# Fitting a helical minibinder to a Rhizobium DUF982 protein

A methionine sits on a helix of the DUF982 domain-containing protein from Rhizobium, its flexible, sulfur-bearing side chain next to a patch of leucines bordered by charged residues. A 69-residue minibinder is designed to lay two helices across this site. All structures and binding effects described here come from computation, not measurement.

The target, which may be one domain of the full protein: MDMKIWKLSVTLEVPARGEYRVVWSALEALDCLMSNWRGDGGVLHRQALNACLAVLDNGRPTDFARDAFIAAADESHIAIRPPRSA

The starting binder: SKEELLEILKAVRKVIKRKYERAKKNGDASPDYIKHLAMMLKRIERKIEELEEEIEEEEEEEEEEEEEN

The binder's first helix runs past target residues R46, L49, L53 and D57, while its second covers L27, D31 and that methionine, M34. Each variant is built on and compared with the reference, meaning the best design so far.

## The hydrophobic face and its neighbors

The first variant combines E to L at position 4, V to I at position 15 and I to F at position 44. In the starting binder, E4 forms a salt bridge with target R46, V15 rests on target L53 and D57, and I44 meets target M34. What is the expected binding outcome?

Probably greatly diminished binding, with no reliable bound arrangement. Larger side chains may crowd the interface, but no single substitution can be blamed. The starting design remains the reference.

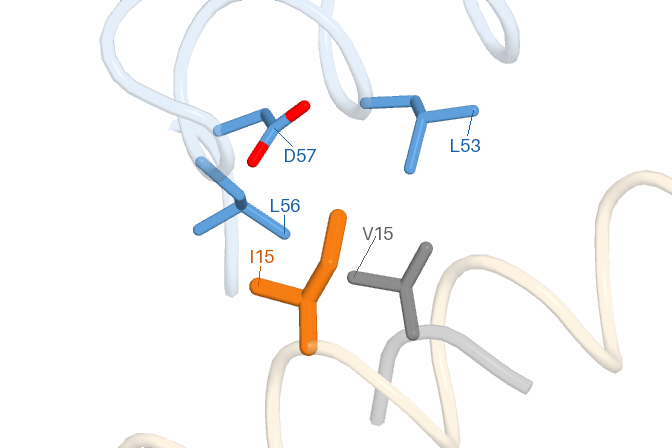
V to I at position 15, with the old side chain in gray, the new one in orange, and target L53, L56 and D57 in blue. Here and below, any dashes link polar atoms that lie close in one sampled model; only those that persist from model to model count as bonds in the text.

Next come L to W at position 5, Y to N at position 33 and M to D at position 40. Binder L5 grazes target H45, R46 and L49; Y33 hydrogen-bonds to target D2 and touches M3; M40 lies across target L27, L30, D31 and M34. Is the combination a help, a hindrance, or neither?

A major hindrance, the prediction says, and the binder cannot be placed with confidence. An aspartate among hydrophobic residues and beside the target's negative D31 is a plausible cause, though the other substitutions may contribute.

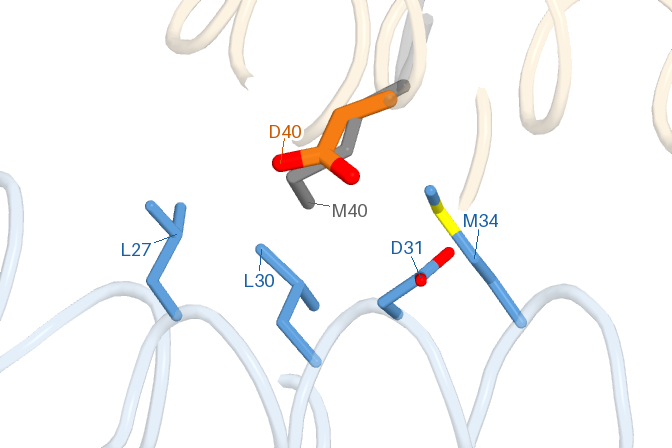
M to D at position 40 near target L27, L30, D31 and M34, with the variant laid onto the earlier design's pose.

Suppose L to V at position 41 were present, shortening a second-helix residue that has no lasting contact with the target. Would this make a poorer binder?

No, it is predicted to be about as good as before. The valine also stays clear of the target, which may explain the tolerance, although binder S1 loses its backbone hydrogen bond to target R46. The reference keeps leucine.

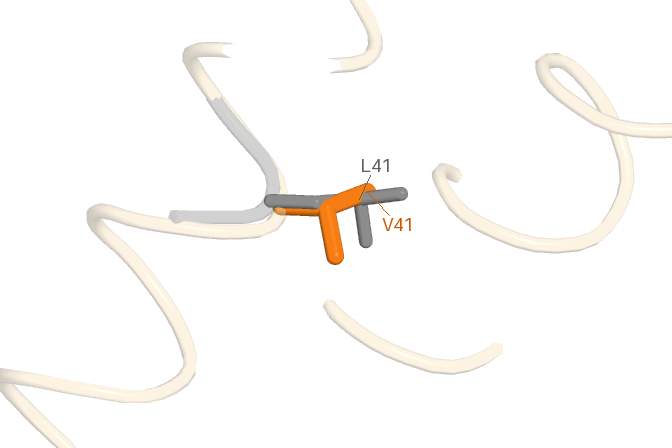
L to V at position 41, with no target residue near enough to draw.

Binder I16, on the first helix, only brushes target L27, L30 and L56. Tighter or looser binding after I to W at position 16?

Much looser, by prediction, and no dependable complex emerges. Light contact need not mean spare room: the broad indole ring is probably too large for this space. The substitution is dropped.

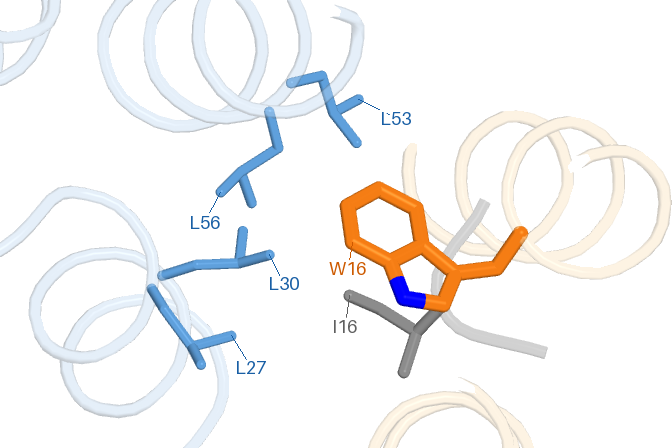
I to W at position 16 among target L27, L30, L53 and L56.

## Around the target's methionine and aspartates

Binder L9 makes glancing contact with target M34. What does L to K at position 9 do to affinity?

Nothing meaningful; predicted affinity holds steady, and the reference stands. The lysine leans on target M34, presumably through its hydrocarbon stem. Binder V12 gains contact with that methionine as M40 loses it, while binder L37 and R43 reach target L27 and S35, respectively.

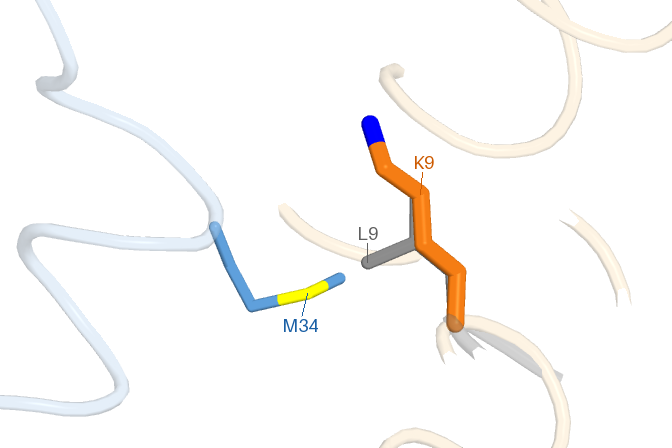
L to K at position 9 beside target M34.

Binder R18 forms a salt bridge with target D57. Does R to K at position 18 undermine what the reference already does well?

No, modelled binding keeps pace. Lysine preserves the bridge, and binder L37 picks up target L27. Either positive side chain seems adequate here, and arginine stays in the reference.

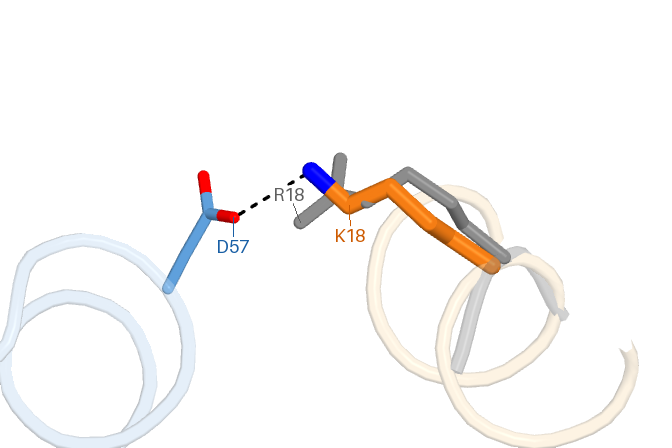
R to K at position 18 opposite target D57.

On the second helix, binder M39 just skims target D31. What is the expected outcome of M to F at position 39?

Probably unchanged binding. The phenylalanine finds no consistent partner, suggesting a peripheral position, although binder Y33 and L37 both gain contact with target L27. It is not carried forward.

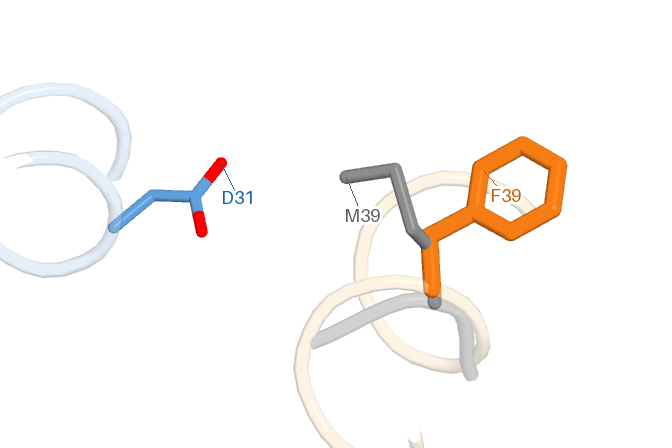
M to F at position 39 near target D31.

I to L at position 16 rearranges a side chain that lightly touches target L27, L30 and L56, without changing its size. Does that help binding, hinder it, or neither?

It is predicted to help. Binder L16 settles against target M34, and binder Y33 adds contact with target L27. Given the tryptophan result, shape seems more useful here than bulk; leucine also suits a helix better than isoleucine does. This variant becomes the reference.

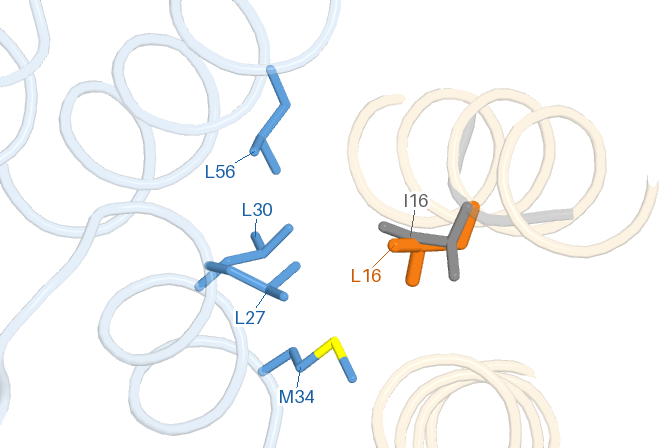
I to L at position 16 with target L27, L30, M34 and L56.

## The start of the first helix

Suppose E to K at position 4 were present, reversing the charge of the residue that forms a salt bridge with target R46. Would the design become a poorer binder?

No, a better one, according to the prediction. Binder K4 lies against target R46 despite their like charges. The long side chains may pack usefully, but the contacts do not really explain why this beats a salt bridge. K4 joins the reference.

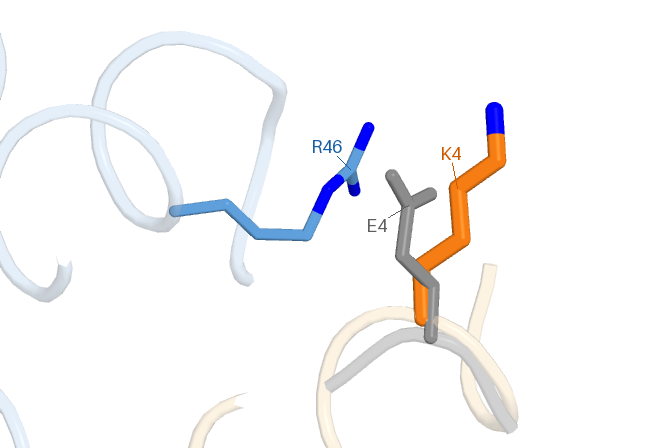
E to K at position 4 beside target R46.

One turn along, binder I8 nestles against target R46, L49 and N50. Is binding tighter or looser after I to T at position 8?

Neither, really, in the prediction. Threonine retains only the contact with target L49, so a small branched side chain may be enough here. The reference keeps isoleucine.

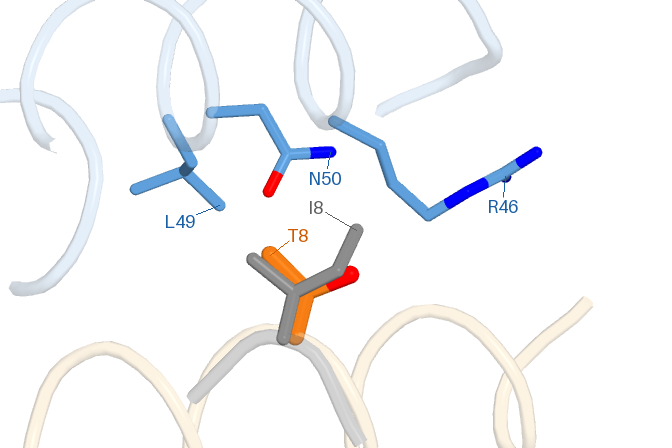
I to T at position 8 with target R46, L49 and N50.

## Along the second helix

Another variant carries K to R at position 14, K to R at position 35 and H to L at position 36. Neither lysine steadily touches the target, while binder H36 contacts target L27 and hydrogen-bonds to D31. What do these substitutions do to affinity?

They raise predicted affinity, and all three enter the reference. Binder L36 keeps the contact with target L27 and gives up the hydrogen bond; neither arginine engages the target. Pairing leucine with leucine is an appealing explanation, but its effect cannot be separated from theirs.

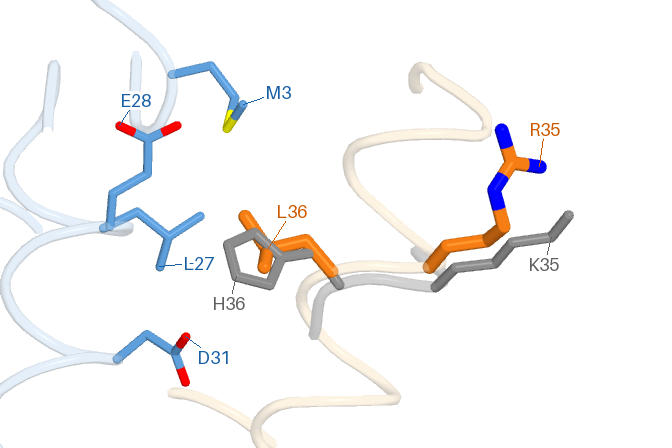
H to L at position 36 and K to R at position 35, with target M3, L27, E28 and D31.

Binder R43 makes a salt bridge with target D31 while sitting near the target's positive R21. Does R to T at position 43 undermine the reference?

Yes, predicted binding suffers badly, leaving no trustworthy placement. Short, neutral threonine cannot replace the bridge, which likely matters more than any relief from the nearby like charge. R43 stays.

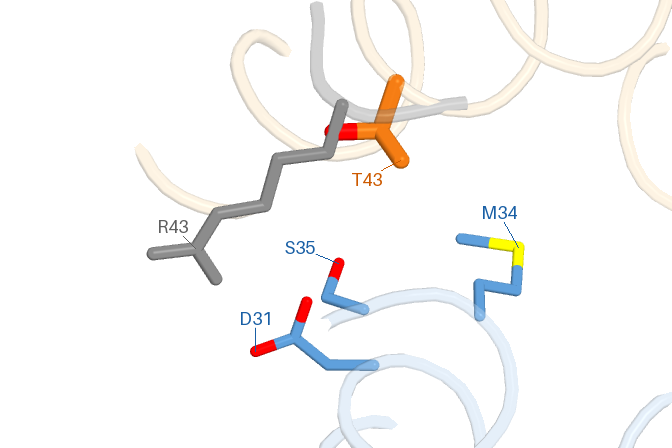
R to T at position 43 near target D31, M34 and S35.

Now R to T at position 43 comes with L to Y at position 9 and K to H at position 47. In the reference, R43 pairs with target D31, L9 grazes target M34 and L49, and K47 just reaches M34. What binding outcome should we expect?

Probably diminished binding, so the reference stands. Binder T43 touches target M34, H47 hydrogen-bonds to that methionine's backbone, and Y9 skims target L49. At target R46, binder S1 and L5 take over from K4. The new contacts may be why the loss is milder than with threonine alone.

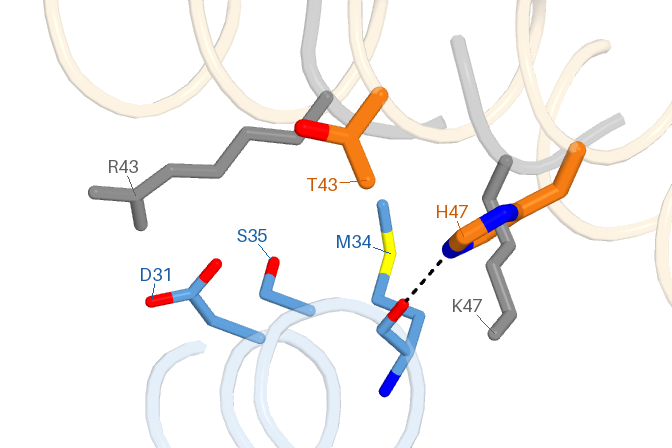
R to T at position 43 and K to H at position 47, with target D31, M34 and S35.

## The ends of the interface

Consider K to L at position 19, L to I at position 41 and E to G at position 61. Binder K19 lies against target D2 and L56, forming a salt bridge to the former and a hydrogen bond to the latter's backbone. L41 and E61 have no regular target partners. A help, a hindrance, or neither?

A large predicted hindrance, and the variant is set aside. Binder L19 still touches target L56 but loses the polar links, and binder Y33 loses its hydrogen bond to target D2. Those losses could account for the result, though glycine may also weaken the second helix.

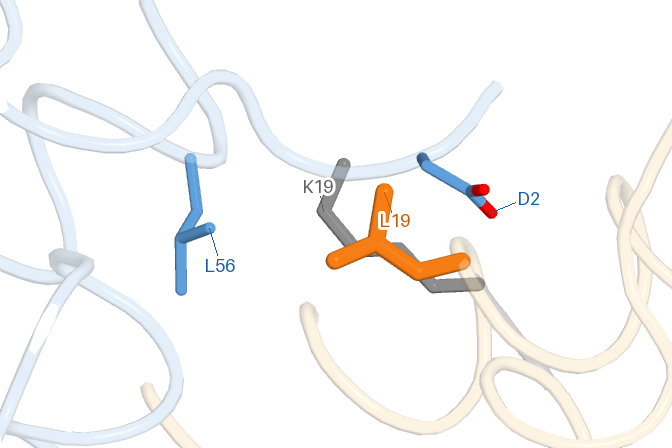
K to L at position 19 with target D2 and L56.

Binder K47 makes only slight contact with target M34. Tighter or looser binding after K to H at position 47 alone?

Far looser, as computed, so lysine stays. Histidine touches target M34 and hydrogen-bonds to its backbone, and binder V15 gains target L56. However, binder K4 leaves target R46, and K19 no longer rests against target D2. A local gain may come at the cost of seating elsewhere, though it is unclear why the earlier combination containing H47 fares less badly.

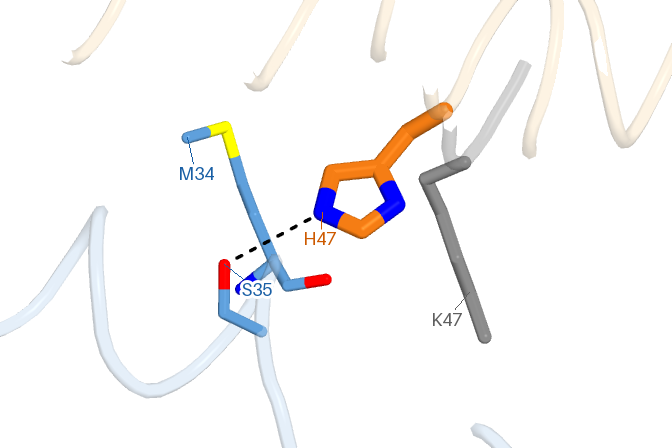
K to H at position 47 beside target M34 and S35.

Suppose I to K at position 8 were present, replacing the side chain tucked against target R46, L49 and N50. Would this be a poorer binder?

Yes, it is predicted to be much poorer, with no convincing bound structure. Since threonine is tolerated, the likely trouble is a long, positive side chain pressed between the target's arginine and leucine. I8 is retained.

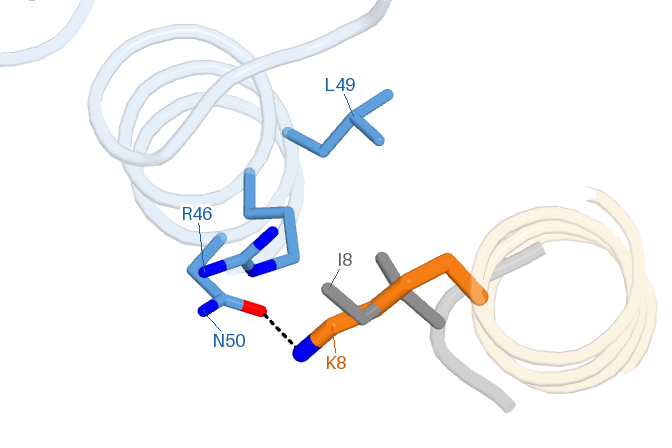
I to K at position 8 with target R46, L49 and N50.

Binder L9 lightly touches target M34 and L49. What does L to Y at position 9 do to affinity on its own?

It lowers predicted affinity and is not kept. Tyrosine only brushes target L49, while binder K4 parts from target R46 and K19 loses its packing against target D2. The rigid ring may shift the helix in a way that flexible lysine does not.

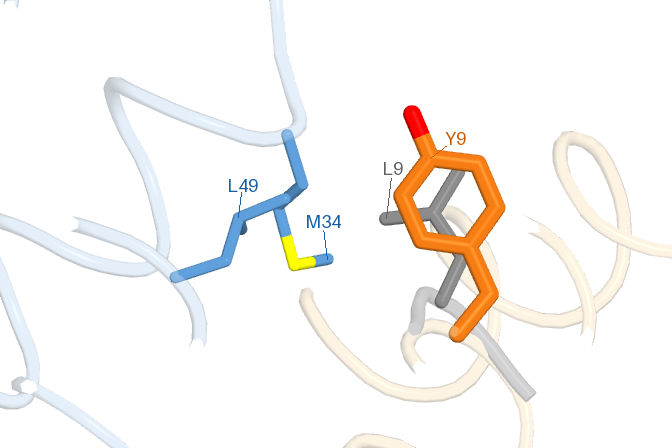
L to Y at position 9 near target M34 and L49.

Binder Y33 sits against target D2, M3 and L27 and hydrogen-bonds to D2. Does Y to M at position 33 undermine the reference?

Yes, modelled binding weakens, and tyrosine stays. Methionine reaches target M1, M3 and L27 but no longer engages D2. Hydrophobic contact alone apparently cannot replace the ring and its hydroxyl.

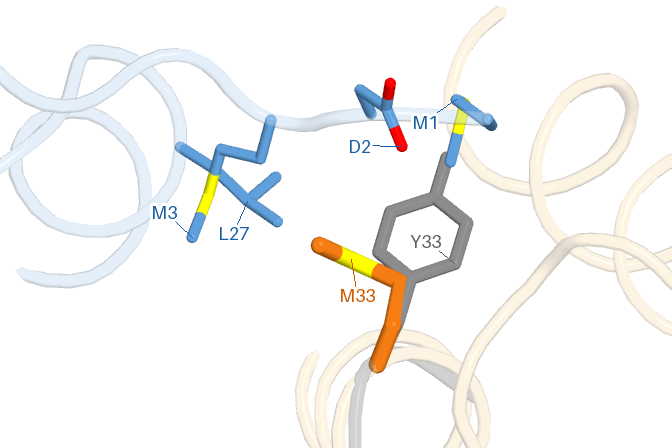
Y to M at position 33 with target M1, D2, M3 and L27.

## The whole interface

The best design carries E to K at position 4, K to R at position 14, I to L at position 16, K to R at position 35 and H to L at position 36. It is predicted to bind far better than the start, with a confidently modelled interface.

Its sequence: SKEKLLEILKAVRRVLKRKYERAKKNGDASPDYIRLLAMMLKRIERKIEELEEEIEEEEEEEEEEEEEN

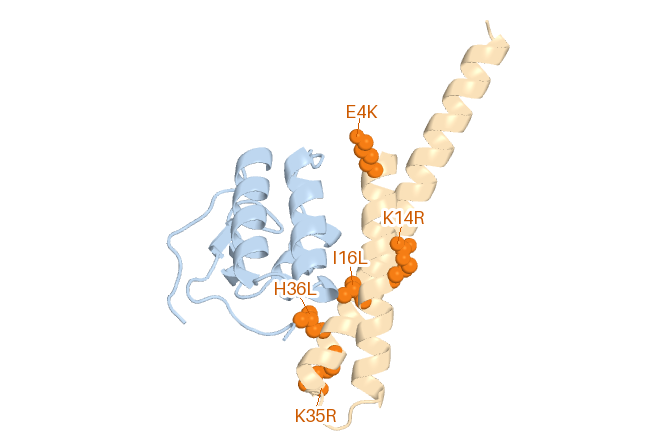
The final complex, with the target in pale blue, the binder in pale orange and the side chains that differ from the start as orange spheres.

The predictions favor a core of moderately sized hydrophobic side chains. Binder I8, V12 and V15 cover target L49, L30 and L53, while binder L36, L37, M40 and I44 cover the surface from target L27 to M34. Several of these are never tested alone, but leucine is the best of the residues tried at position 16.

Around that core, they favor specific polar partners: arginine at binder position 43 for target D31, arginine or lysine at 18 for target D57, and tyrosine at 33, probably with lysine at 19, for target D2. Position 4 is the exception to charge matching, with lysine preferred over glutamate beside target R46.

They argue against tryptophan at binder position 16, tyrosine at 9, lysine at 8 and histidine at 47, and against giving up the polar links at 33 and 43. On this target, predicted binding fares best when the hydrophobic side chains fit without added bulk and the surrounding aspartates keep their partners.